# Varying an antibody Fv against malonate decarboxylase acyl carrier protein

Target, malonate decarboxylase acyl carrier protein: MESFLFTHPATKSIDRPAHVGVVGSGDLEIILEPNDQATVEVSIRTHVTGHKATWEAVIKRFFEQHDIAANVKINDFGATPGMVAMRLAQAVEVSSYD

Starting Fv: VH: QVQLQESGPGLVKPSETLSLTCTVSGFNIKKIDIHWVRQAPGKGLEWLGVILTQGTKIYNTPFTSRLTISVDTSKNQFSLKLSSVTAADTAVYYCARYSSNALLHWGQGTLVTVSS VL: EIVLTQSPDFQSVTPKEKVTITCRASQSIGHRLHWYQQKPDQSPKLLIKHASQLQSGIPSRFSGSGSGTDFTLTINSLEAEDAATYYCQQMYGVPFTFGQGTKLEIK

A model of the two together, with the target as the first chain:
Amino acid sequence: MESFLFTHPATKSIDRPAHVGVVGSGDLEIILEPNDQATVEVSIRTHVTGHKATWEAVIKRFFEQHDIAANVKINDFGATPGMVAMRLAQAVEVSSYD
Amino acid sequence: QVQLQESGPGLVKPSETLSLTCTVSGFNIKKIDIHWVRQAPGKGLEWLGVILTQGTKIYNTPFTSRLTISVDTSKNQFSLKLSSVTAADTAVYYCARYSSNALLHWGQGTLVTVSS
Amino acid sequence: EIVLTQSPDFQSVTPKEKVTITCRASQSIGHRLHWYQQKPDQSPKLLIKHASQLQSGIPSRFSGSGSGTDFTLTINSLEAEDAATYYCQQMYGVPFTFGQGTKLEIK
């Protein structure tokens, strides 16, 4: 088990909390919560060790393209980077009233 | 225990819309991701797209203008529509459940032939 | 798009022989490479995930190795039921892609 914390500048708040990818799915779970800060704060707990650089790259790439101020909790059970990116996109979509 | 079964028309005329369903049993349809993959006769596997839990859809780039993936939770069914079909869309179409970090459960596939 | 290139495209093999199939990715994907078996008129079946993790219920004669760009599926002591087409797949980058396939036939 490893844990990471990443932060990224952000300006745009989310409309509502989001919860996607329920624990035990064999993938990952993501929770988005509004925050009152000009950042996105991503905390990651993963059961797969040795991939910190990959996590950092995926998170940085995603939030460079998605301006979201939120607290993001990720519980990972071995998801691939492509599925991480898709699940994050899902969480952002769910957090919007659109 | 999870079972997926595709169902489709068999034959579709060029320029028309191909419509398929994937019926799910043995699992909560609201908690699964379904990927669609096709295989032209004698060819390899091509990923078409995915519908994630709660309805988020992501399509492979060549299909973004023609492909619609949807879910009807009351019928335990996922659906795929592909518009403006040509002979190049002739293939066996699979639905597959993403589980345990890979495409673990696959339907049996359904052949769709695009012909005049 | 990440391109997966398998080698060979086709191989005719004798039972009990060791068979090696390779998959090369156009960019590094770490260990995030899956292997599937597809028998004639059947859907693909997951054999190995994350390069080397044997899926439950798959015979131990199957093994996988590799990381980065070069990956190998090995069948130690081939059996007749192993005649099939084998595909590698990546889910590292979107769109998800498969190799072109390697067809194994029994002599």
């Amino acid at each position: 088990m490893e844990s990471f914390l990443f932060t990224h500048p952000a300006t745009k708040s989310i409309d509502r909390p989001a919860h996607v990818g329920v624990v035990g799915s064999g993938d990952l779970e993501i929770i988005l919560e509004p925050n009152d800060q000009a950042t996105v704060e991503v905390s990651i707990r993963t059961h797969v060790t040795g991939h910190k650089a990959t996590w950092e790259a995926v998170i940085k790439r995603f939030f460079e393209q998605h301006d979201i101020a939120a607290n993001v909790k990720i519980n990972d059970f071995g998801a691939t980077p492509g599925m991480v990116a898709m699940r994050l996109a899902q969480a952002v979509e769910v957090s919007s009233y659109d | 225990q999870v079972q997926l079964q595709e169902s489709g028309p068999g034959l579709v005329k060029p320029s028309e819309t191909l419509s398929l369903t994937c019926t799910v049993s043995g699992f909560n349809i609201k908690k699964i991701d379904i990927h669609w993959v096709r295989q032209a006769p004698g060819k390899g596997l091509e990923w078409l797209g995915v519908i994630l839990t709660q309805g988020t859809k992501i399509y492979n780039t060549p299909f973004t203008s023609r492909l619609t993936i949807s879910v009807d939770t009351s019928k335990n069914q996922f659906s795929l529509k592909l518009s403006s079909v040509t002979a190049a869309d002739t293939a066996v179409y699979y639905c597959a459940r993403y589980s345990s970090n890979a495409l673990l459960h696959w339907g049996q596939g359904t052949l769709v032939t695009v012909s005049s | 798009e990440i391109v997966l290139t398998q080698s060979p495209d086709f191989q005719s093999v004798t039972p009990k022989e060791k068979v090696t199939i390779t998959c090369r990715a156009s960019q590094s994907i770490g260990h995030r490479l899956h292997w599937y078996q597809q028998k004639p008129d059947q859907s693909p079946k997951l054999l190995i995930k994350h390069a080397s993790q044997l899926q439950s219920g798959i015979p131990s004669r199957f093994s996988g190795s590799g990381s980065g760009t070069d990956f190998t599926l090995t069948i130690n002591s081939l059996e007749a039921e192993d005649a099939a087409t084998y595909y590698c797949q990546q889910m590292y980058g979107v769109p998800f892609t498969f190799g072109q396939g390697t067809k194994l036939e029994i002599k």

All structures and outcomes were computed rather than measured, with each effect judged by comparing predicted interfaces.

## CDR-L1 and the heavy-chain loops

Trial 1 put L:H31→I into the binder, and predicted affinity for the target fell. (H: and L: mark the heavy and light chains, unprefixed residues are the target's, and each chain is numbered sequentially.) This CDR-L1 histidine had made no consistent contact, yet the variant could not be placed reliably on the target. The contacts did not explain the loss. The starting Fv remained the parent, the best design so far and the basis of the next trial.

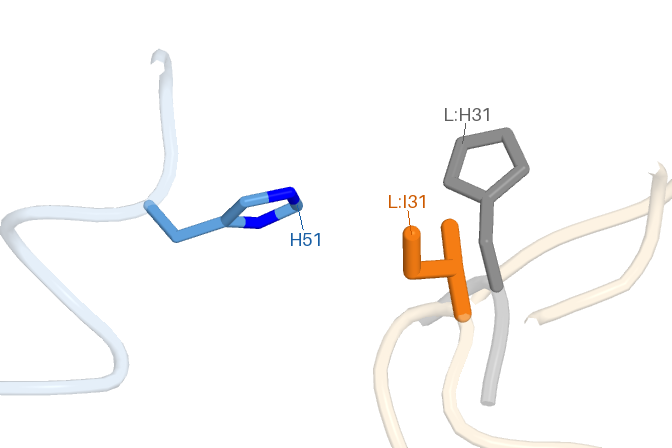
L:H31→I near target H51, with the old side chain gray, the new one orange and the target blue. Only one of the repeated predictions is pictured each time, with dashes for its possible hydrogen bonds; the text counts only contacts that most of the models share.

In trial 2, the modelled grip of the H:N101→K variant loosened. The CDR-H3 asparagine had hydrogen-bonded to the target backbone at G26, F77 and G78 and rested against G78. The variant's pose was uncertain. A short amide can both donate and accept hydrogen bonds, so a long lysine that only donates probably fitted these loops poorly.

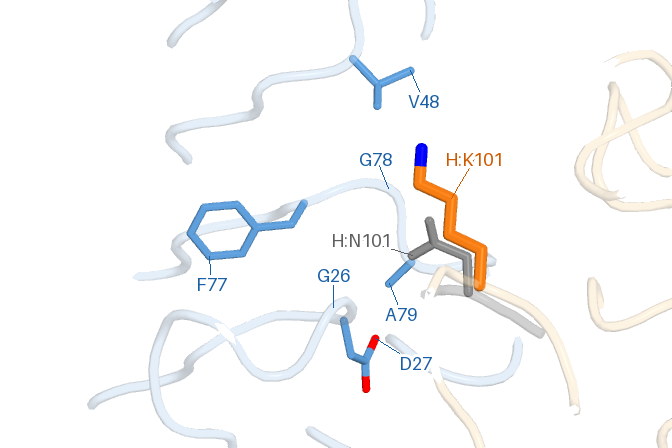
H:N101→K, overlaid on the parent's pose, with target G26, F77 and G78.

Trial 3 combined H:T53→R with H:Y98→R, and the variant seemed, in the prediction, to bind less strongly than the parent. In CDR-H2, the backbone of H:T53 had hydrogen-bonded to target Q90. In CDR-H3, H:Y98 had bonded to D27 and lain against D27 and M83. No dependable pose emerged, and neither arginine could be blamed individually.

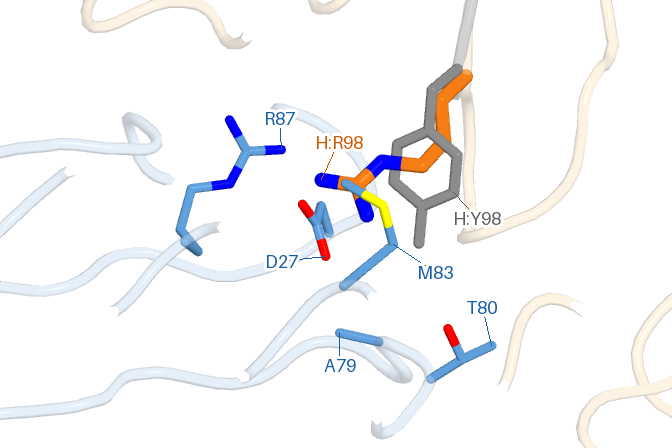
H:Y98→R, overlaid on the parent's pose, with target D27, T80, M83 and R87.

When trial 4 introduced H:Y98→I alone, computed affinity dropped. The new contacts were unresolved, but isoleucine has no polar group to replace the tyrosine's hydrogen bond to D27. Its shorter side chain may also have struggled to reach M83.

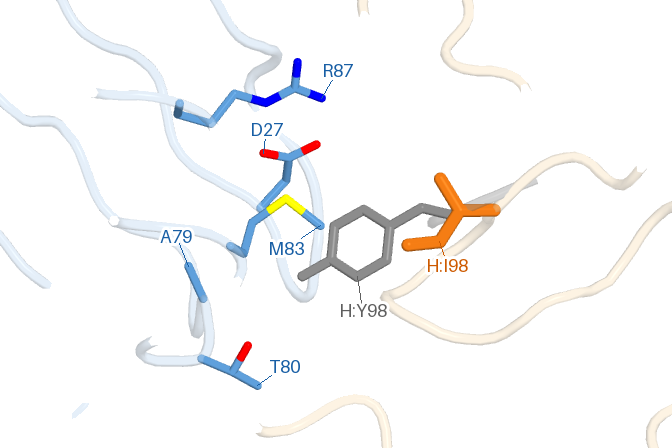
H:Y98→I with target D27, T80, M83 and R87.

## Along the target helix and its neighboring loops

In trial 5, the L:V94→M variant had a looser predicted hold on the target. The CDR-L3 valine had joined H:W47, H:V50, H:L52, H:I58 and L:F96 in a hydrophobic cluster around M86 on the target helix. The variant had no clear placement. Methionine kept the nonpolar character, so its extra length or flexibility was the likelier problem.

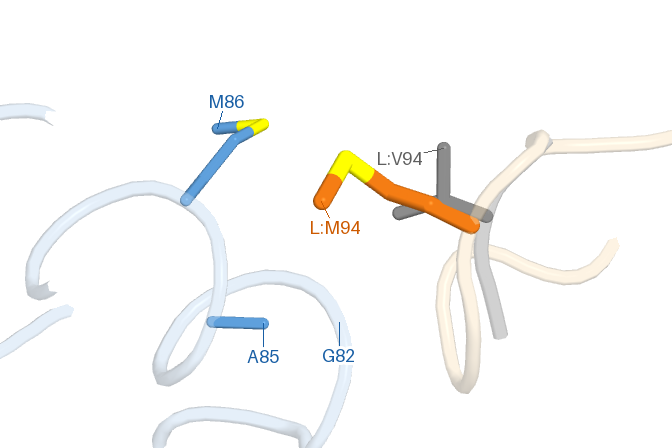
L:V94→M with target G82, A85 and M86.

Trial 6 paired H:D33→G with L:R32→I, giving a variant expected to bind less strongly than the parent. H:D33 in CDR-H1 had formed a salt bridge with target R87. L:R32 in CDR-L1 had bonded to the G78 backbone and leaned on T80 and P81. Neither replacement could supply those polar side-chain interactions, but the pose was unsettled and their effects could not be separated.

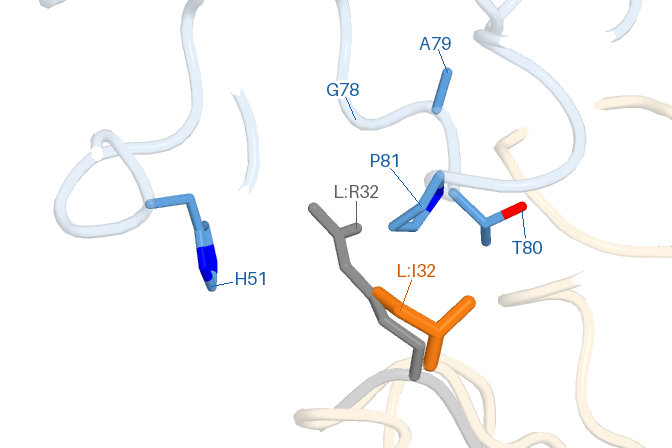
L:R32→I, overlaid on the parent's pose, with target G78, T80 and P81.

With H:L52→S in trial 7, predicted affinity declined. The CDR-H2 leucine had covered M86 and Q90, a turn apart on the target helix. The serine's contacts could not be established, though so small and polar a residue probably left that surface less well covered.

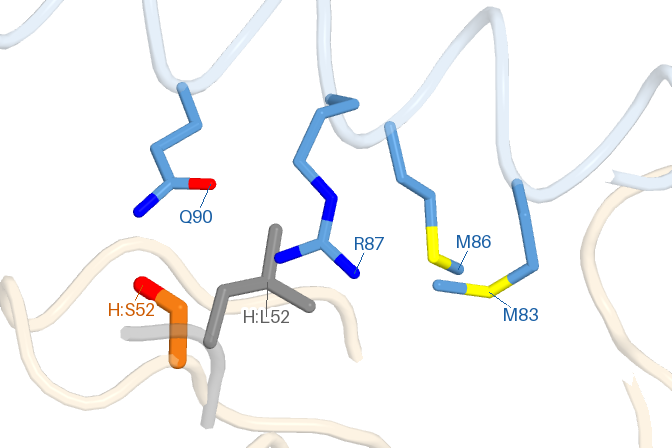
H:L52→S, overlaid on the parent's pose, with target M86, R87 and Q90.

Trial 8 made H:T53→S and H:Q54→K together, and the computed grip slackened. H:T53 had bonded to Q90 through its backbone, while H:Q54 had bonded to the backbone of H19 in a target strand. Serine could in principle keep a backbone bond, which cast some suspicion on the lysine. However, neither mutation was tested alone, and the variant gave no trustworthy pose.

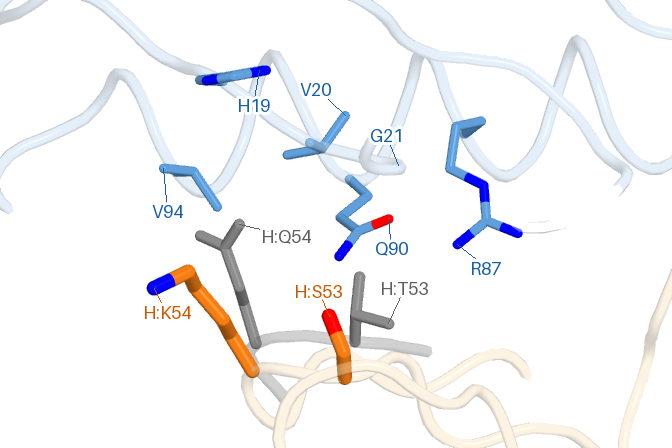
H:T53→S and H:Q54→K, overlaid on the parent's pose, with target H19, V20 and Q90.

The H:D33→I variant of trial 9 appeared, as modelled, to bind more weakly than the parent. The aspartate had sat close to the like-charged D27 while pairing with R87. Isoleucine could provide neither the repulsion nor the attraction, and its placement was uncertain. The salt bridge was plausibly worth more than the repulsion cost.

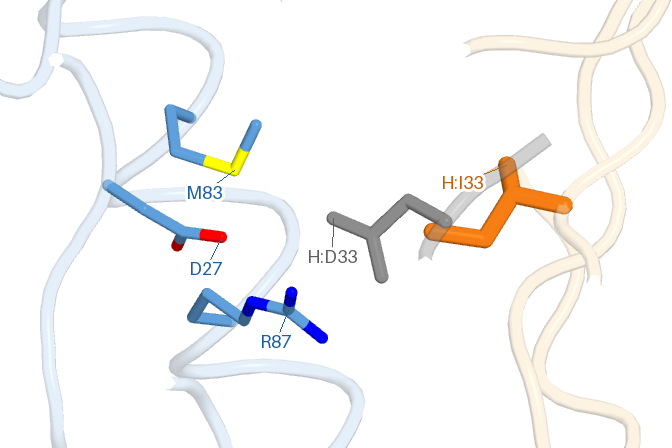
H:D33→I with target D27, M83 and R87.

## The light chain at the start of the helix

Putting L:Y92→L into CDR-L3 in trial 10 lowered predicted affinity. The tyrosine had rested on P81, and its backbone had hydrogen-bonded to that of G82. Aromatic rings often sit well against proline, and leucine may have been a poor substitute for that flat face, although no reliable pose was available to confirm it.

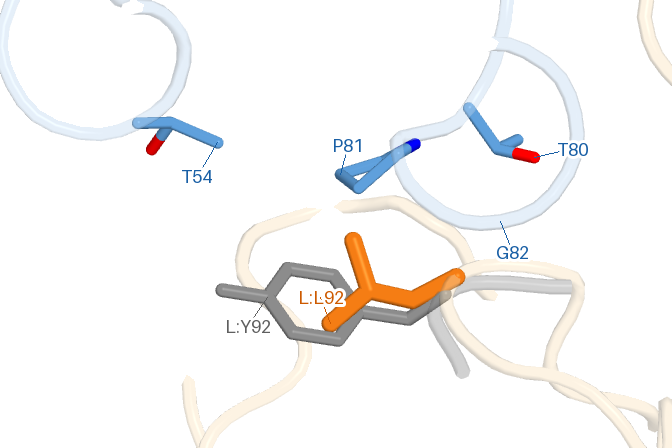
L:Y92→L, overlaid on the parent's pose, with target P81 and G82.

In trial 11, the modelled grip of the L:R32→F variant tightened greatly. Phenylalanine gave up the arginine's bond to the G78 backbone, kept its packing against T80 and P81, and also reached target T54. Elsewhere, H:Y98 lost its hydrogen bond to D27. A gain despite these losses suggested that the patch around P81 suited a rigid aromatic ring better than a flexible, charged chain. This variant became the parent.

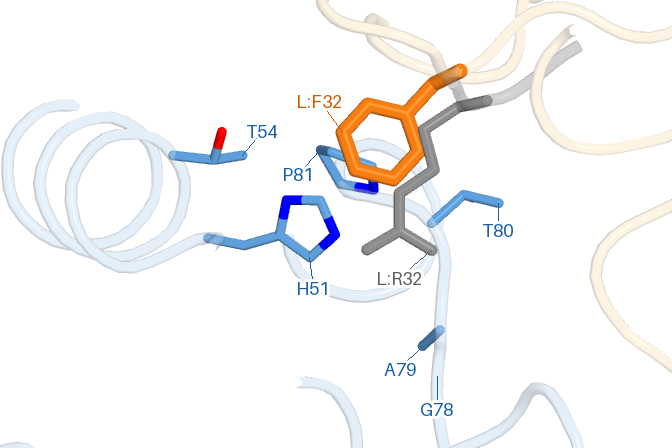
L:R32→F with target T54, G78, T80 and P81.

## The heavy chain between helix, strand and loops

Trial 12 tested H:L52→Y, and the variant was predicted to bind far less strongly than its parent. The leucine's packing against M86 and Q90 gave way to an ill-defined pose. Together with the serine result, this suggested a site fitted to a medium-sized nonpolar side chain, with tyrosine probably too bulky.

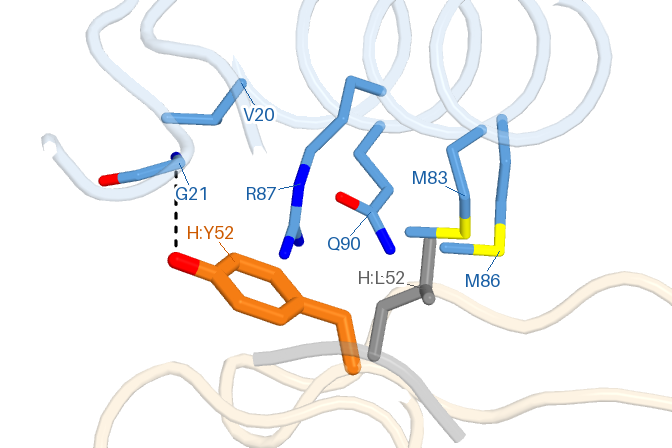
H:L52→Y with target V20, M86, R87 and Q90.

When trial 13 brought in H:Y98→K and H:N101→G, computed affinity fell steeply. In this parent, the tyrosine had bonded to the G26 backbone and touched G26 and M83, while the asparagine had bonded to the G78 backbone. The variant could not be positioned with confidence. Changing both residues may have loosened CDR-H3 from the target loops, but each mutation's share was unknown.

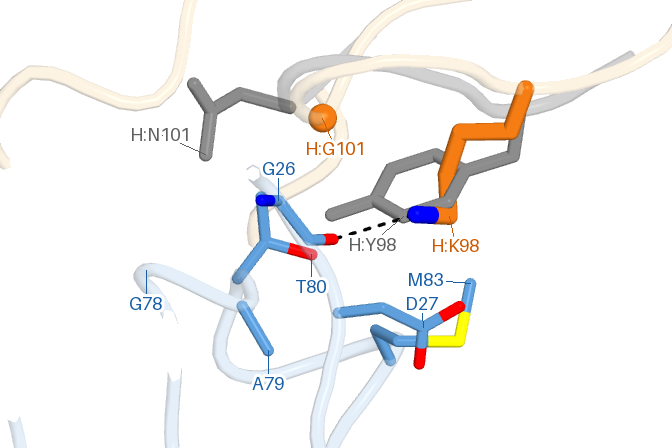
H:Y98→K and H:N101→G with target G26, G78 and M83.

In trial 14, the predicted hold of the variant carrying H:D33→N and H:Q54→W loosened sharply. Asparagine replaced the salt bridge with hydrogen bonds to D27 and R87. Tryptophan lost the glutamine's bond to the H19 backbone and only grazed H19, G21 and Q90. The binder also shifted, separating H:W47 from M86, H:L52 from Q90 and L:M91 from M83. The cost thus seemed to spread beyond the mutated sites, though either mutation could have caused it.

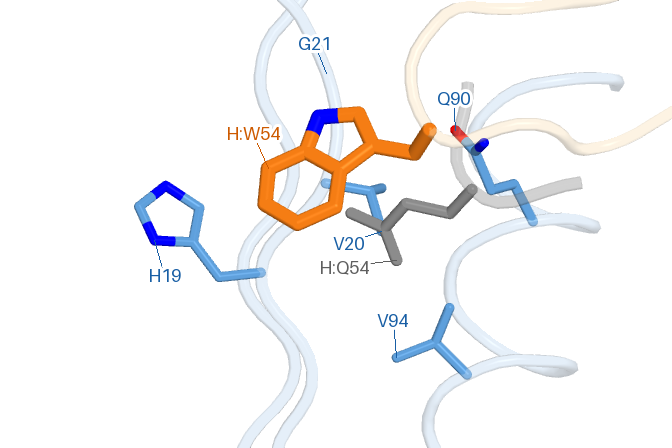
H:Q54→W with target H19, G21 and Q90.

The H:Y98→D variant of trial 15 seemed, by computation, to bind much more weakly than the parent. No convincing pose replaced the tyrosine's contacts with G26 and M83. Aspartate was probably too short to make them, and it may have brought another negative charge near target D27.

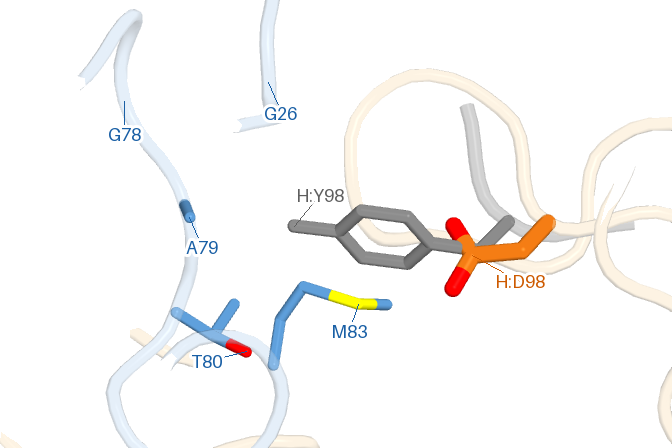
H:Y98→D with target G26, T80 and M83.

## Around target T80 and M83

Introducing L:M91→E in trial 16 raised predicted affinity greatly. The CDR-L3 methionine had packed against T80 and M83 while its backbone bonded to T80 and G82. Glutamate kept all of this except the M83 contact, and added a side-chain hydrogen bond to T80. Elsewhere, H:N101 gained contact with D27 and L:H50 with T80, while H:V50 lost contact with M86.

The new bond was a likely source of the gain. T80 also lies just before the start of a helix, where a negative charge is often favorable. L:E91 was carried forward alongside L:F32.

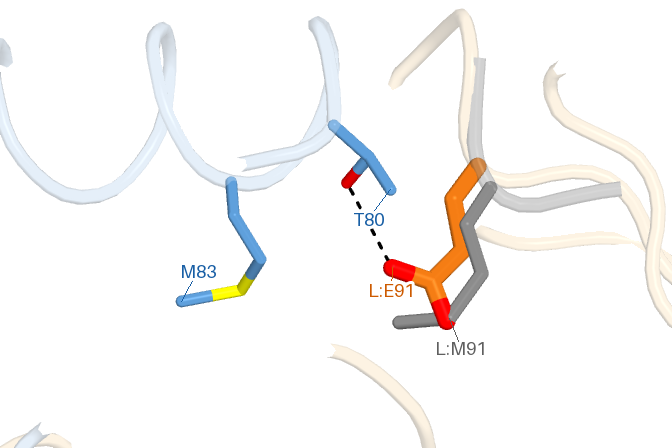
L:M91→E with target T80 and M83.

Trial 17 combined H:T53→S with the reversal L:E91→M, and the modelled grip became far looser. Both positions kept their backbone bonds but lost their side-chain hydrogen bonds, to Q90 and T80 respectively, and H:N101 left D27. Packing returned between L:M91 and M83 and between H:V50 and M86, as did the bond from H:Y98 to G26, without making up the difference. Given trial 16, losing the glutamate probably explained much of the drop, while the serine's part stayed unclear.

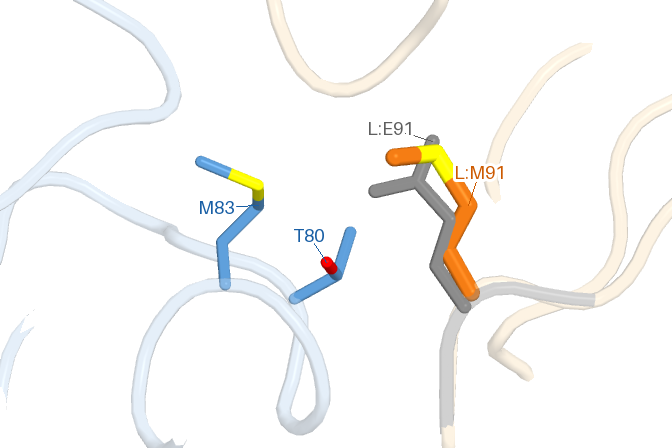
L:E91→M with target T80 and M83.

Trial 18 joined H:Y98→R with L:H34→N, and the variant appeared, in the prediction, to bind more strongly than the parent. The tyrosine had by now been contacting only M83. Arginine kept that packing and added hydrogen bonds to T80 and the G26 backbone. Position L:34 in CDR-L1 made no lasting target contact before or after. H:H35 and H:V50 gained packing against M86, and H:N101 exchanged D27 for T80, while L:F32 lost contact with T54 and L:H50 with T80.

Arginine's reach and hydrogen-bond donors plausibly suited this site. Yet it had been part of a losing pair in trial 3, with a different parent and partner, so it could not take the credit alone. Both mutations were kept.

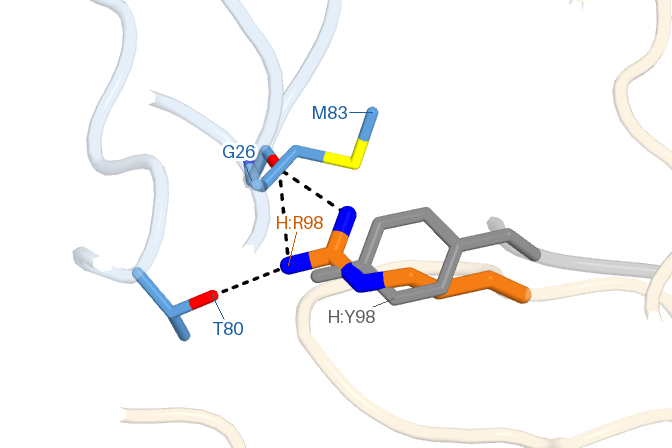
H:Y98→R with target G26, T80 and M83.

## The whole interface

The best design overall carried H:Y98→R, L:R32→F, L:H34→N and L:M91→E. It ranked far above the starting Fv, and its interface was predicted with confidence.

Final Fv: VH: QVQLQESGPGLVKPSETLSLTCTVSGFNIKKIDIHWVRQAPGKGLEWLGVILTQGTKIYNTPFTSRLTISVDTSKNQFSLKLSSVTAADTAVYYCARRSSNALLHWGQGTLVTVSS VL: EIVLTQSPDFQSVTPKEKVTITCRASQSIGHFLNWYQQKPDQSPKLLIKHASQLQSGIPSRFSGSGSGTDFTLTINSLEAEDAATYYCQQEYGVPFTFGQGTKLEIK

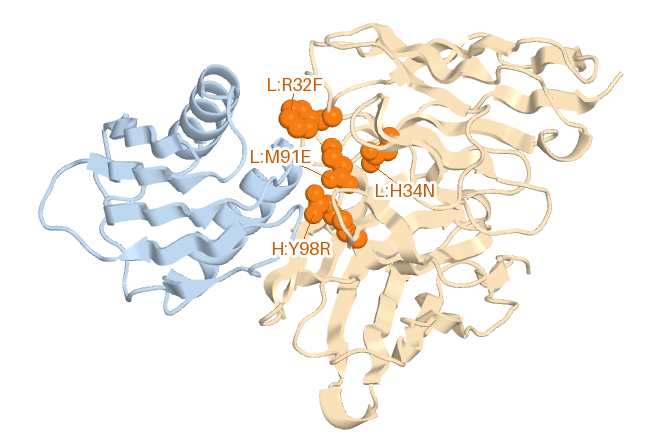
The final complex, with the target pale blue, the binder pale orange and the side chains that differ from the start as orange spheres.

At the start of the target helix, the predictions favored aromatic rings at L:32 and L:92 against P81, and glutamate at L:91 bonding to T80. For the neighboring loops, they favored keeping asparagine at H:101 beside the G78 backbone. At H:98 they favored a long side chain able to reach M83 and donate hydrogen bonds, with arginine doing best in the company of L:N34, L:F32 and L:E91.

Farther along the helix, the preferred designs enclosed M86 with H:W47, H:L52, H:I58, L:V94 and L:F96. They also kept a polar border, with H:D33 paired with R87, H:T53 bonded to Q90, H:Q54 to the H19 backbone and H:T56 to E93. Several of these residues were never varied alone, so their roles were inferred mainly from contacts.

The predictions disfavored serine or tyrosine at H:52, methionine at L:94, leucine at L:92, lysine at H:101, isoleucine at H:33 or L:31, and isoleucine or aspartate at H:98. Overall, they favored closely sized nonpolar side chains around M86, flat rings against P81, and well-placed hydrogen-bonding groups for T80 and the nearby loop backbones.